The target is a viral zinc ribbon domain-containing protein.

Target sequence: MKDIKETIKMDTHWANQYYKNRKNELDNYENDPYKEGRVRSQECKTCFYLRNGLAMQAFTEYECKHCKKGCMHHNSRTPKYCPDCSTDLKACQKCGAEMD

Starting minibinder sequence: NPPPPIDYPAVAEAALEGRARRALRLVAESSTSKLRLIAQAFRSLARSYEAYGYDRNARNVARFVRTLEEFIRRR

Structure prediction before any mutation:
Amino acid sequence: MKDIKETIKMDTHWANQYYKNRKNELDNYENDPYKEGRVRSQECKTCFYLRNGLAMQAFTEYECKHCKKGCMHHNSRTPKYCPDCSTDLKACQKCGAEMD
Amino acid sequence: NPPPPIDYPAVAEAALEGRARRALRLVAESSTSKLRLIAQAFRSLARSYEAYGYDRNARNVARFVRTLEEFIRRR
């Protein structure tokens, strides 16, 4: 298809979808509808709702920044802390911010 | 000779299908320290599925984690 008007229409659709997706993420951040599962996973609201991991599974080794033990995560967006240190410090496993 | 690399996609596929024993066989020759790392990674995967409401996937992966943890304990 070489019709420029149809190309612009499709691009406008995807721009609008991006806006709708970001708005939904912010609404979820504010309402925290999955709080129980989020807290069990030791992720802050920012990491859970706004930095969502659409990463494919890519089992990746990392080092906990607190205890220095070798760890493994199920994708390449490796956490800052191991689960135990995250719990003990009451800090987000991924970014290290205070749990909320 | 070093052991062949673990085929993590195959392990995950078996776990998600509810085939915990098959997933275990794919990792069983690994060292105990490696098995503990694998258990940690799959535990985090199960919690991620649970948090997003993918309950069947969460259950199937959690079943593999329990099977793997029992295997580690008996070593």
């Amino acid at each position: 298809m070489k019709d420029i008007k149809e190309t612009i229409k499709m691009d406008t659709h995807w721009a609008n979808q991006y806006y709708k997706n970001r708005k939904n993420e912010l609404d979820n951040y504010e309402n925290d509808p999955y709080k129980e599962g989020r807290v069990r996973s030791q992720e802050c609201k920012t990491c859970f709702y706004l930095r969502n991991g659409l990463a494919m599974q890519a089992f990746t080794e990392y080092e906990c920044k607190h205890c220095k033990k070798g760890c493994m995560h199920h994708n390449s967006r490796t956490p800052k802390y191991c689960p135990d240190c995250s719990t003990d410090l009451k800090a987000c496993q991924k970014c290290g911010a205070e749990m909320d | 000779n070093p052991p062949p690399p673990i085929d993590y996609p195959a392990v995950a596929e078996a776990a998600l299908e509810g085939r915990a024993r098959r997933a275990l066989r794919l990792v069983a020759e690994s060292s105990t320290s490696k098995l503990r790392l694998i258990a940690q990674a799959f535990r985090s995967l199960a919690r991620s599925y649970e948090a997003y409401g993918y309950d069947r996937n969460a259950r199937n992966v959690a079943r593999f984690v329990r099977t793997l943890e029992e295997f580690i304990r008996r070593r």

All structures and binding effects here are computed rather than measured, and may be mistaken.

## Variant 1: Arg47Glu + Glu50Asp + Tyr52His

In the binder's third helix, Arg47 grazes target Arg40 and Ser41, Glu50 forms a salt bridge with target Arg40, and Tyr52 rests against target Phe48, hydrogen-bonding to its backbone. With these mutations introduced, predicted affinity rises. This variant becomes the template, the best design so far and the basis for further mutations.

Glu47 grazes Ser41, Asp50 keeps the bridge, and His52 loses the hydrogen bond but touches target Phe48 and Leu54. Binder Ala12, Leu16 and Leu45 gain contact with target Met56, while some contacts with target Cys71, His73 and His74 disappear. The benefit may come from this overall resettling.

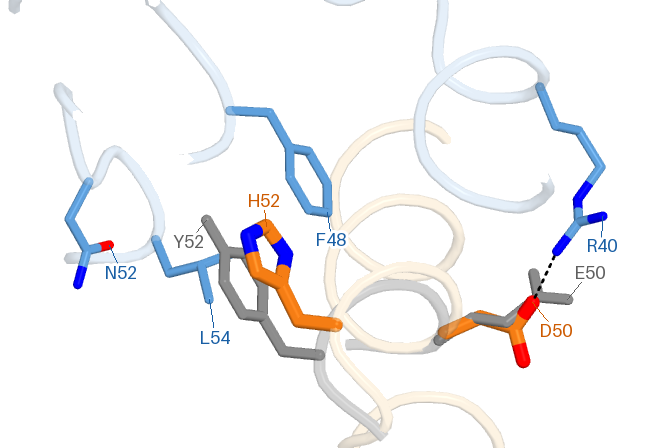
Tyr52His and Glu50Asp, with old side chains gray, new ones orange, and target Arg40, Phe48, Asn52 and Leu54 blue. In every panel, a dashed line is a polar contact in that particular model; the discussion ignores those that don't recur across predictions.

## Variant 2: Tyr8Trp + Leu45Tyr

Tyr8, in the first helix, lies against target Phe59 and Met72; Leu45, in the third, meets target Met56 and His74. Of template and variant, the template is predicted to bind far better. The variant has no reliable placement, perhaps because the larger rings crowd the interface.

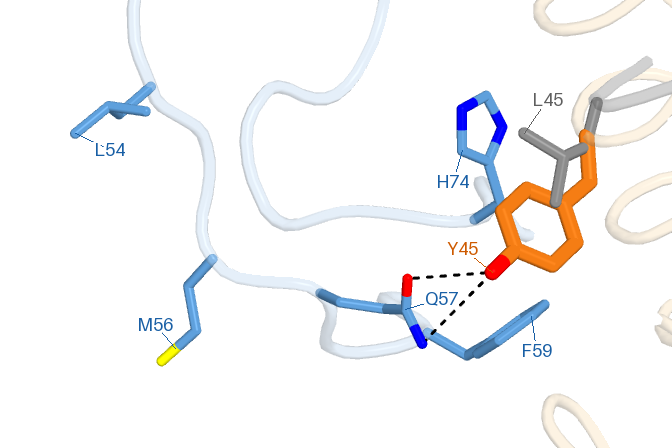
Leu45Tyr near target Met56, Phe59 and His74.

## Variant 3: Glu47Pro + Ser48Arg

Both third-helix residues brush target Ser41, and Ser48 also skims target Glu43 and Leu54. The mutations likely make a far poorer binder than the template. No clear binding mode emerges. Proline may disrupt the helix, and arginine may not fit in serine's space.

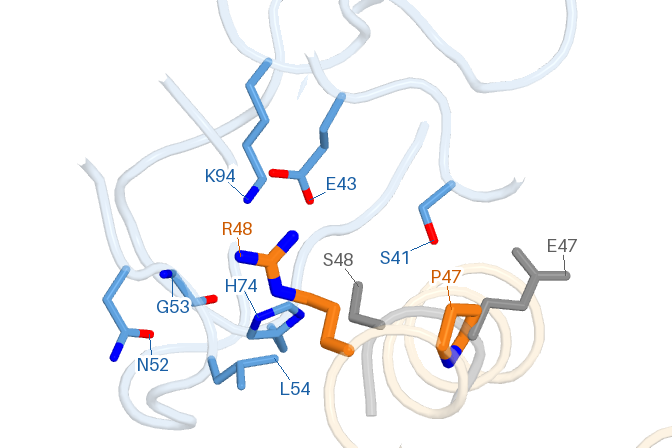
Glu47Pro and Ser48Arg, overlaid on the template's pose, near target Ser41, Glu43 and Leu54.

## Variant 4: Asp50Leu + Ala51Leu

Asp50 pairs with target Arg40, while its neighbor Ala51 nestles against target Gly37 and Phe48. The model predicts severely impaired binding. The binder's position is uncertain, but leucine cannot form a salt bridge and is probably too bulky to replace this alanine.

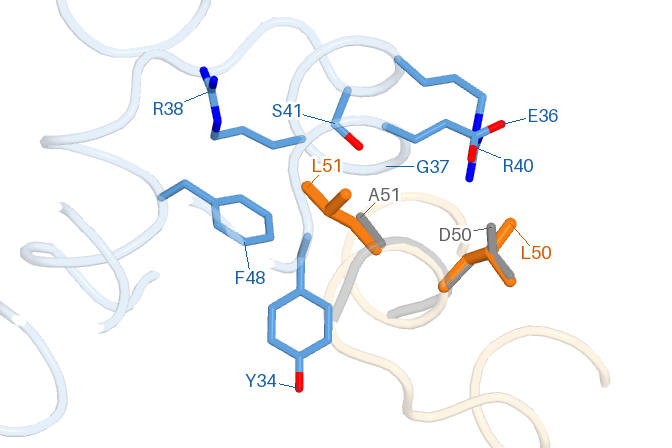
Asp50Leu and Ala51Leu, overlaid on the template's pose, near target Gly37, Arg40 and Phe48.

## Variant 5: Leu16Phe + Leu37Phe

First-helix Leu16 contacts target Met56, and third-helix Leu37 contacts target Cys71 and Met72. Predicted affinity shows a steep decline from the template. No dependable arrangement is found. Both mutations preserve hydrophobicity, which suggests a problem of size or shape.

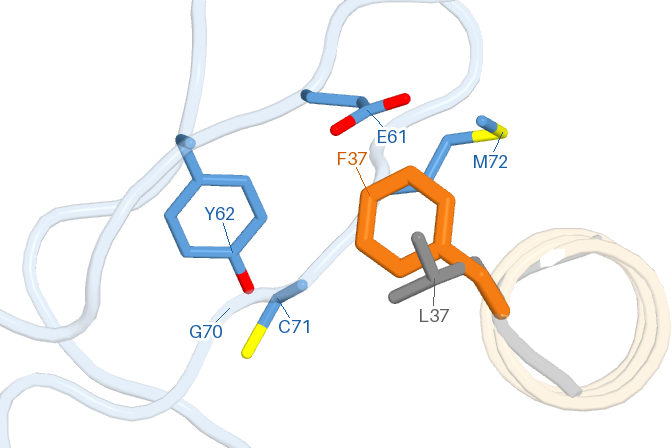
Leu37Phe, overlaid on the template's pose, near target Cys71 and Met72.

## Variant 6: Leu37Arg + Phe42Leu + His52Asn

Along the third helix, Leu37 covers target Cys71 and Met72, Phe42 meets target Phe59, and His52 meets target Phe48 and Leu54. With these mutations, computed affinity falls sharply. The new contacts are unresolved. Putting charge on a nonpolar patch and removing aromatic rings could each contribute.

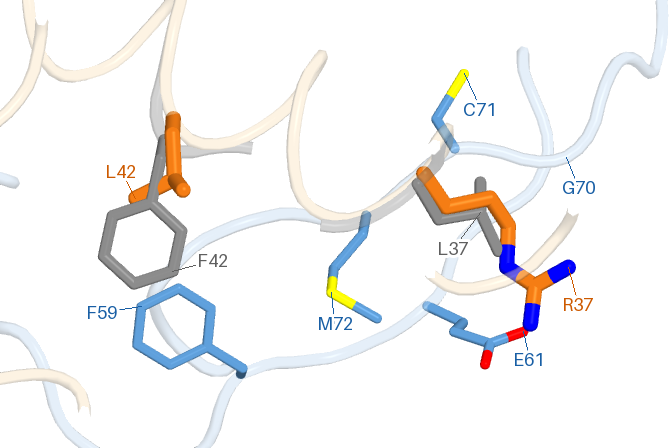
Leu37Arg and Phe42Leu, overlaid on the template's pose, near target Phe59, Cys71 and Met72.

## Variant 7: Gln40Met + Ala41Gly

Midway along the third helix, Gln40 hydrogen-bonds to the backbone of target Met72, and Ala41 sits against target Phe59 and Met72. Between template and variant, the better predicted binder is the variant, which becomes the template.

Met40 lies against target Cys71, while Gly41 only skims the surface. Binder Ser44 and the Leu45 backbone regain hydrogen bonds to target His74, although the contacts with target Met56 are lost. Removing alanine's methyl group may let the helix settle closer, but methionine's packing could equally matter.

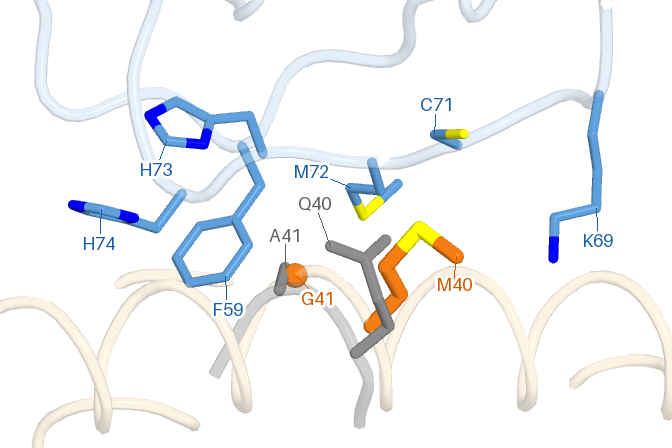
Gln40Met and Ala41Gly near target Phe59, Cys71, Met72 and His74.

## Variant 8: Gly41Leu + His52Tyr

Gly41 lightly touches target Phe59 and Met72 through His74, and His52 leans on target Phe48. This variant is likely a much weaker binder than the template. It cannot be placed with confidence. Since the starting design accommodates Tyr52, leucine's bulk at position 41 is the likelier cause.

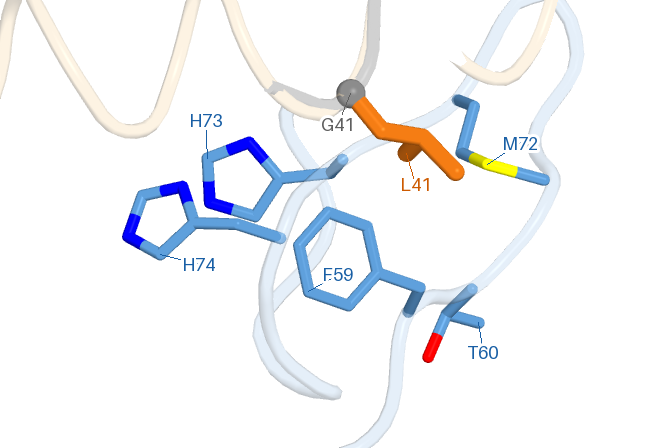
Gly41Leu, overlaid on the template's pose, near target Phe59, Met72 and His74.

## Variant 9: Met40Gln + His52Tyr

Met40, against target Cys71, and His52, against target Phe48, both return to their starting identities. The model reports impaired binding. Gln40 and Tyr52 keep those contacts and add hydrogen bonds to the backbones of target Met72 and Phe48, respectively. The contacts alone do not explain the decline, a reminder that extra hydrogen bonds need not help.

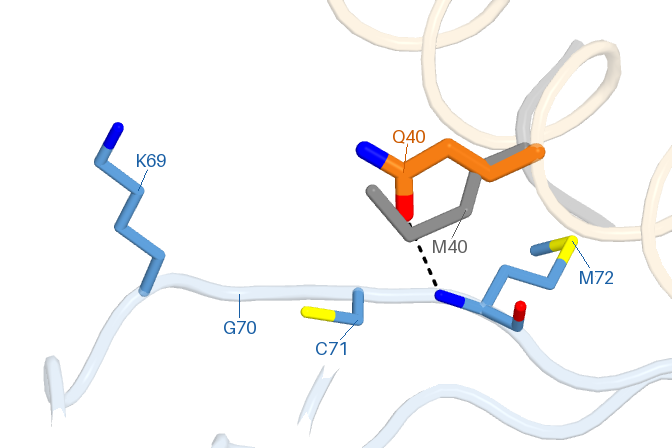
Met40Gln near target Cys71 and Met72.

## Variant 10: Leu37Glu + Met40Thr

Both original residues touch target Cys71, and Leu37 also reaches target Met72. Expected affinity drops far below the template's. No convincing complex emerges, plausibly because charged glutamate and short, polar threonine cover these sulfur-containing side chains poorly.

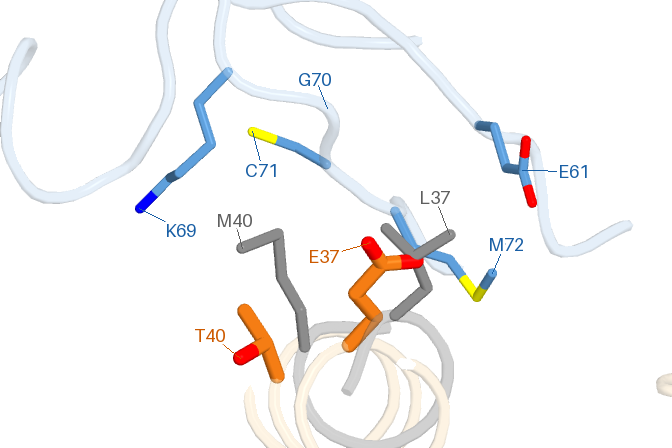
Leu37Glu and Met40Thr near target Glu61, Cys71 and Met72.

## Variant 11: Lys34Glu + Leu37Phe + Asp50Glu

Third-helix Lys34 and Asp50 form salt bridges with target Glu61 and Arg40, respectively, and Leu37 rests on target Cys71 and Met72. With these mutations in place, modelled affinity plunges. The bound geometry is uncertain. Glu50 pairs with Arg40 in the starting design, so suspicion falls on repulsion between binder Glu34 and target Glu61, or on the bulk of Phe37.

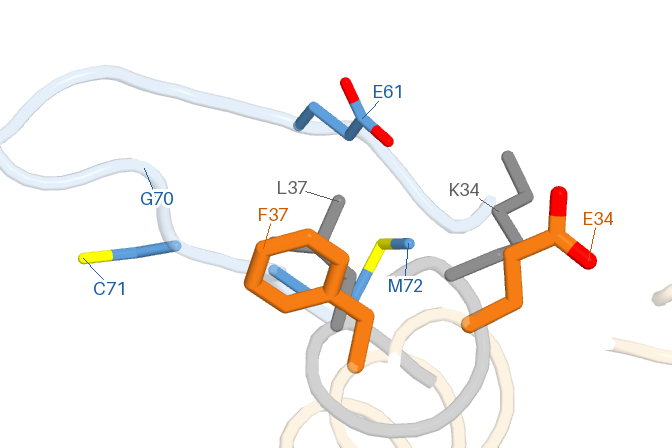
Lys34Glu and Leu37Phe near target Glu61, Cys71 and Met72.

## Variant 12: Ile38Val + Glu47Arg

In the third helix, Ile38 grazes target Met72, while Glu47 has no consistent target contact. Of the two designs, the variant is predicted to bind better, and it becomes the template.

Val38 still grazes Met72, and the restored Arg47 just reaches target Ser41. Such light contacts do not explain the gain, and neither mutation can be credited alone.

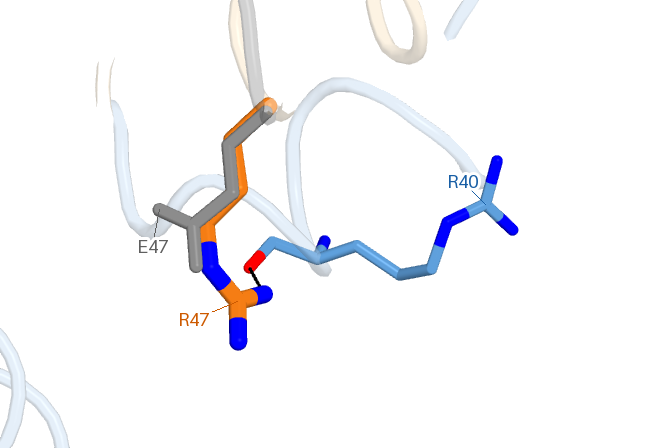
Glu47Arg near target Arg40.

## Variant 13: Leu37Val + Leu45Val

Leu37 covers target Cys71 and Met72; Leu45 touches target His74 and hydrogen-bonds to it through its own backbone. The valines likely make a far poorer binder than the template. No trustworthy placement results. Valine is shorter and less suited to helices, so both reach and helix stability may suffer.

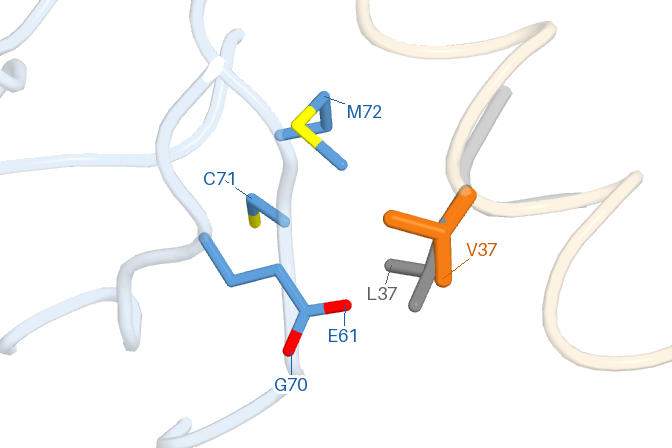
Leu37Val near target Cys71 and Met72.

## Variant 14: Tyr8Glu + Asp50Ile + Ala51Val

Tyr8 contacts target Phe59 and Met72, Asp50 pairs with target Arg40, and Ala51 abuts target Gly37 and Phe48. The model indicates greatly weakened binding. The interface is unresolved, but losing an aromatic ring, removing a salt bridge and crowding alanine's site are all plausible costs.

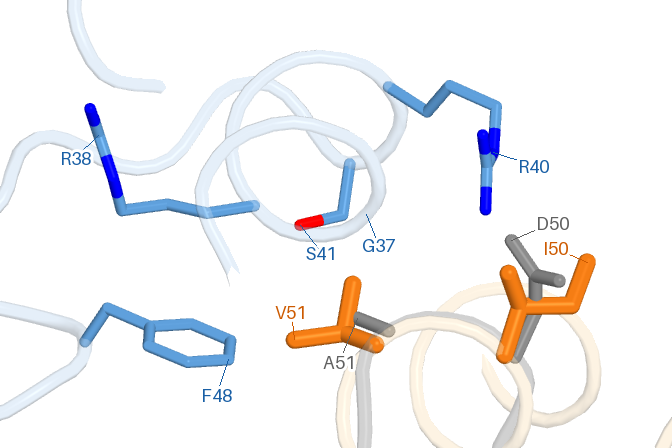
Asp50Ile and Ala51Val, overlaid on the template's pose, near target Gly37, Arg40 and Phe48.

## Variant 15: Tyr8Ile + Gly41Leu + Phe42Tyr

Tyr8 and Phe42 press against target Phe59, which Gly41 brushes; Tyr8 also meets target Met72. Computed affinity declines steeply from the template. The binder finds no well-defined position. As in variant 8, Leu41 may obstruct close approach, though the altered aromatic residues could also contribute.

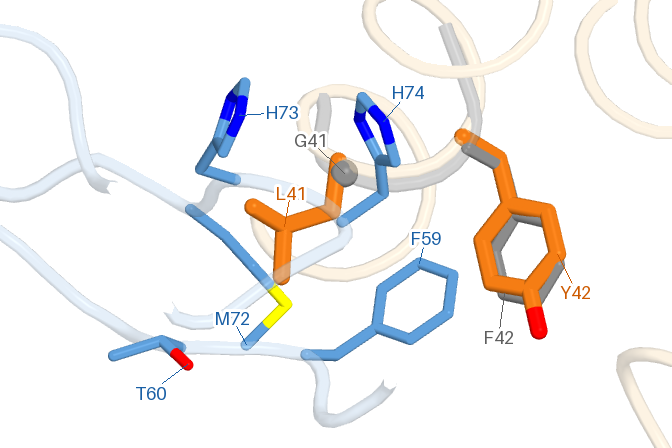
Gly41Leu and Phe42Tyr, overlaid on the template's pose, near target Phe59 and Met72.

## Variant 16: Ser44Gln + Asp50Gln

Third-helix Ser44 hydrogen-bonds to the backbone and side chain of target His74, and Asp50 bridges to target Arg40. With the glutamines introduced, predicted affinity falls greatly.

Gln44 only skims target His73, His74, Pro83 and Gln93, while Gln50 merely grazes Arg40. The bond from binder Leu45's backbone to His74 also disappears. Glutamine seems too long for one site and lacks the charge suited to the other.

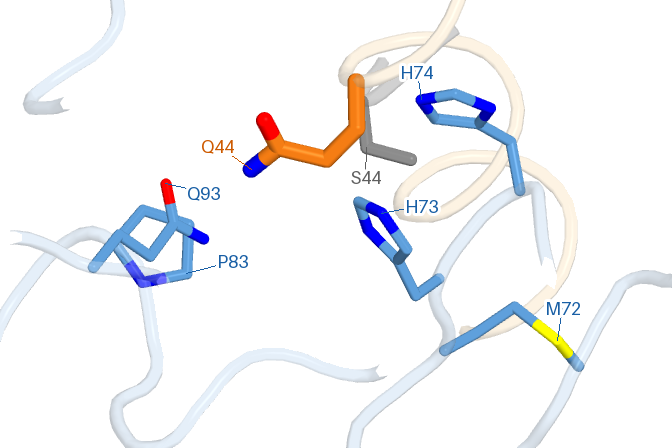
Ser44Gln near target His73, His74, Pro83 and Gln93.

## What the target wants

The best design is variant 12, predicted to bind far better than the start, with a confidently modelled interface. Its net mutations are Ile38Val + Gln40Met + Ala41Gly + Glu50Asp + Tyr52His.

Final sequence: NPPPPIDYPAVAEAALEGRARRALRLVAESSTSKLRLVAMGFRSLARSYDAHGYDRNARNVARFVRTLEEFIRRR

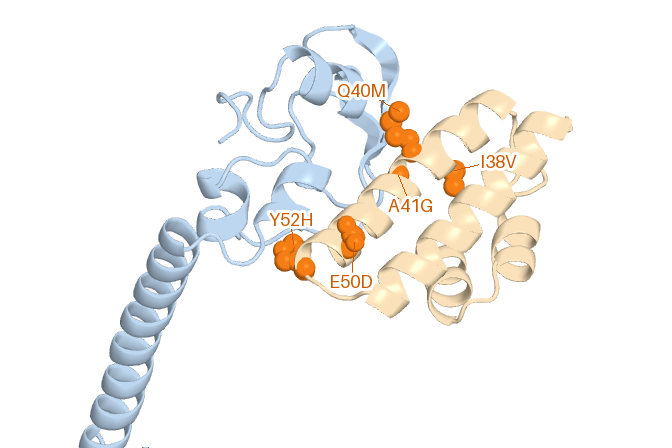
The final complex, with the target pale blue, the binder pale orange, and side chains differing from the start as orange spheres.

Because every variant combines mutations, preferences at single positions are inferences. The predictions favor a nonpolar center: aromatic Tyr8 and Phe42 against target Phe59, and Leu37 and Met40 over target Cys71 and Met72. Beside it, they favor short, polar Ser44 and aliphatic Leu45 at target His74, His52 against target Phe48, and very small residues at binder positions 41 and 51. Complementary charges flank this surface, with binder Lys34 facing target Glu61 and binder Asp50 facing target Arg40.

The predictions disfavor replacing Leu37, adding bulk at binder positions 41, 44 or 51, removing or reversing the salt-bridging charges, and putting proline in the third helix.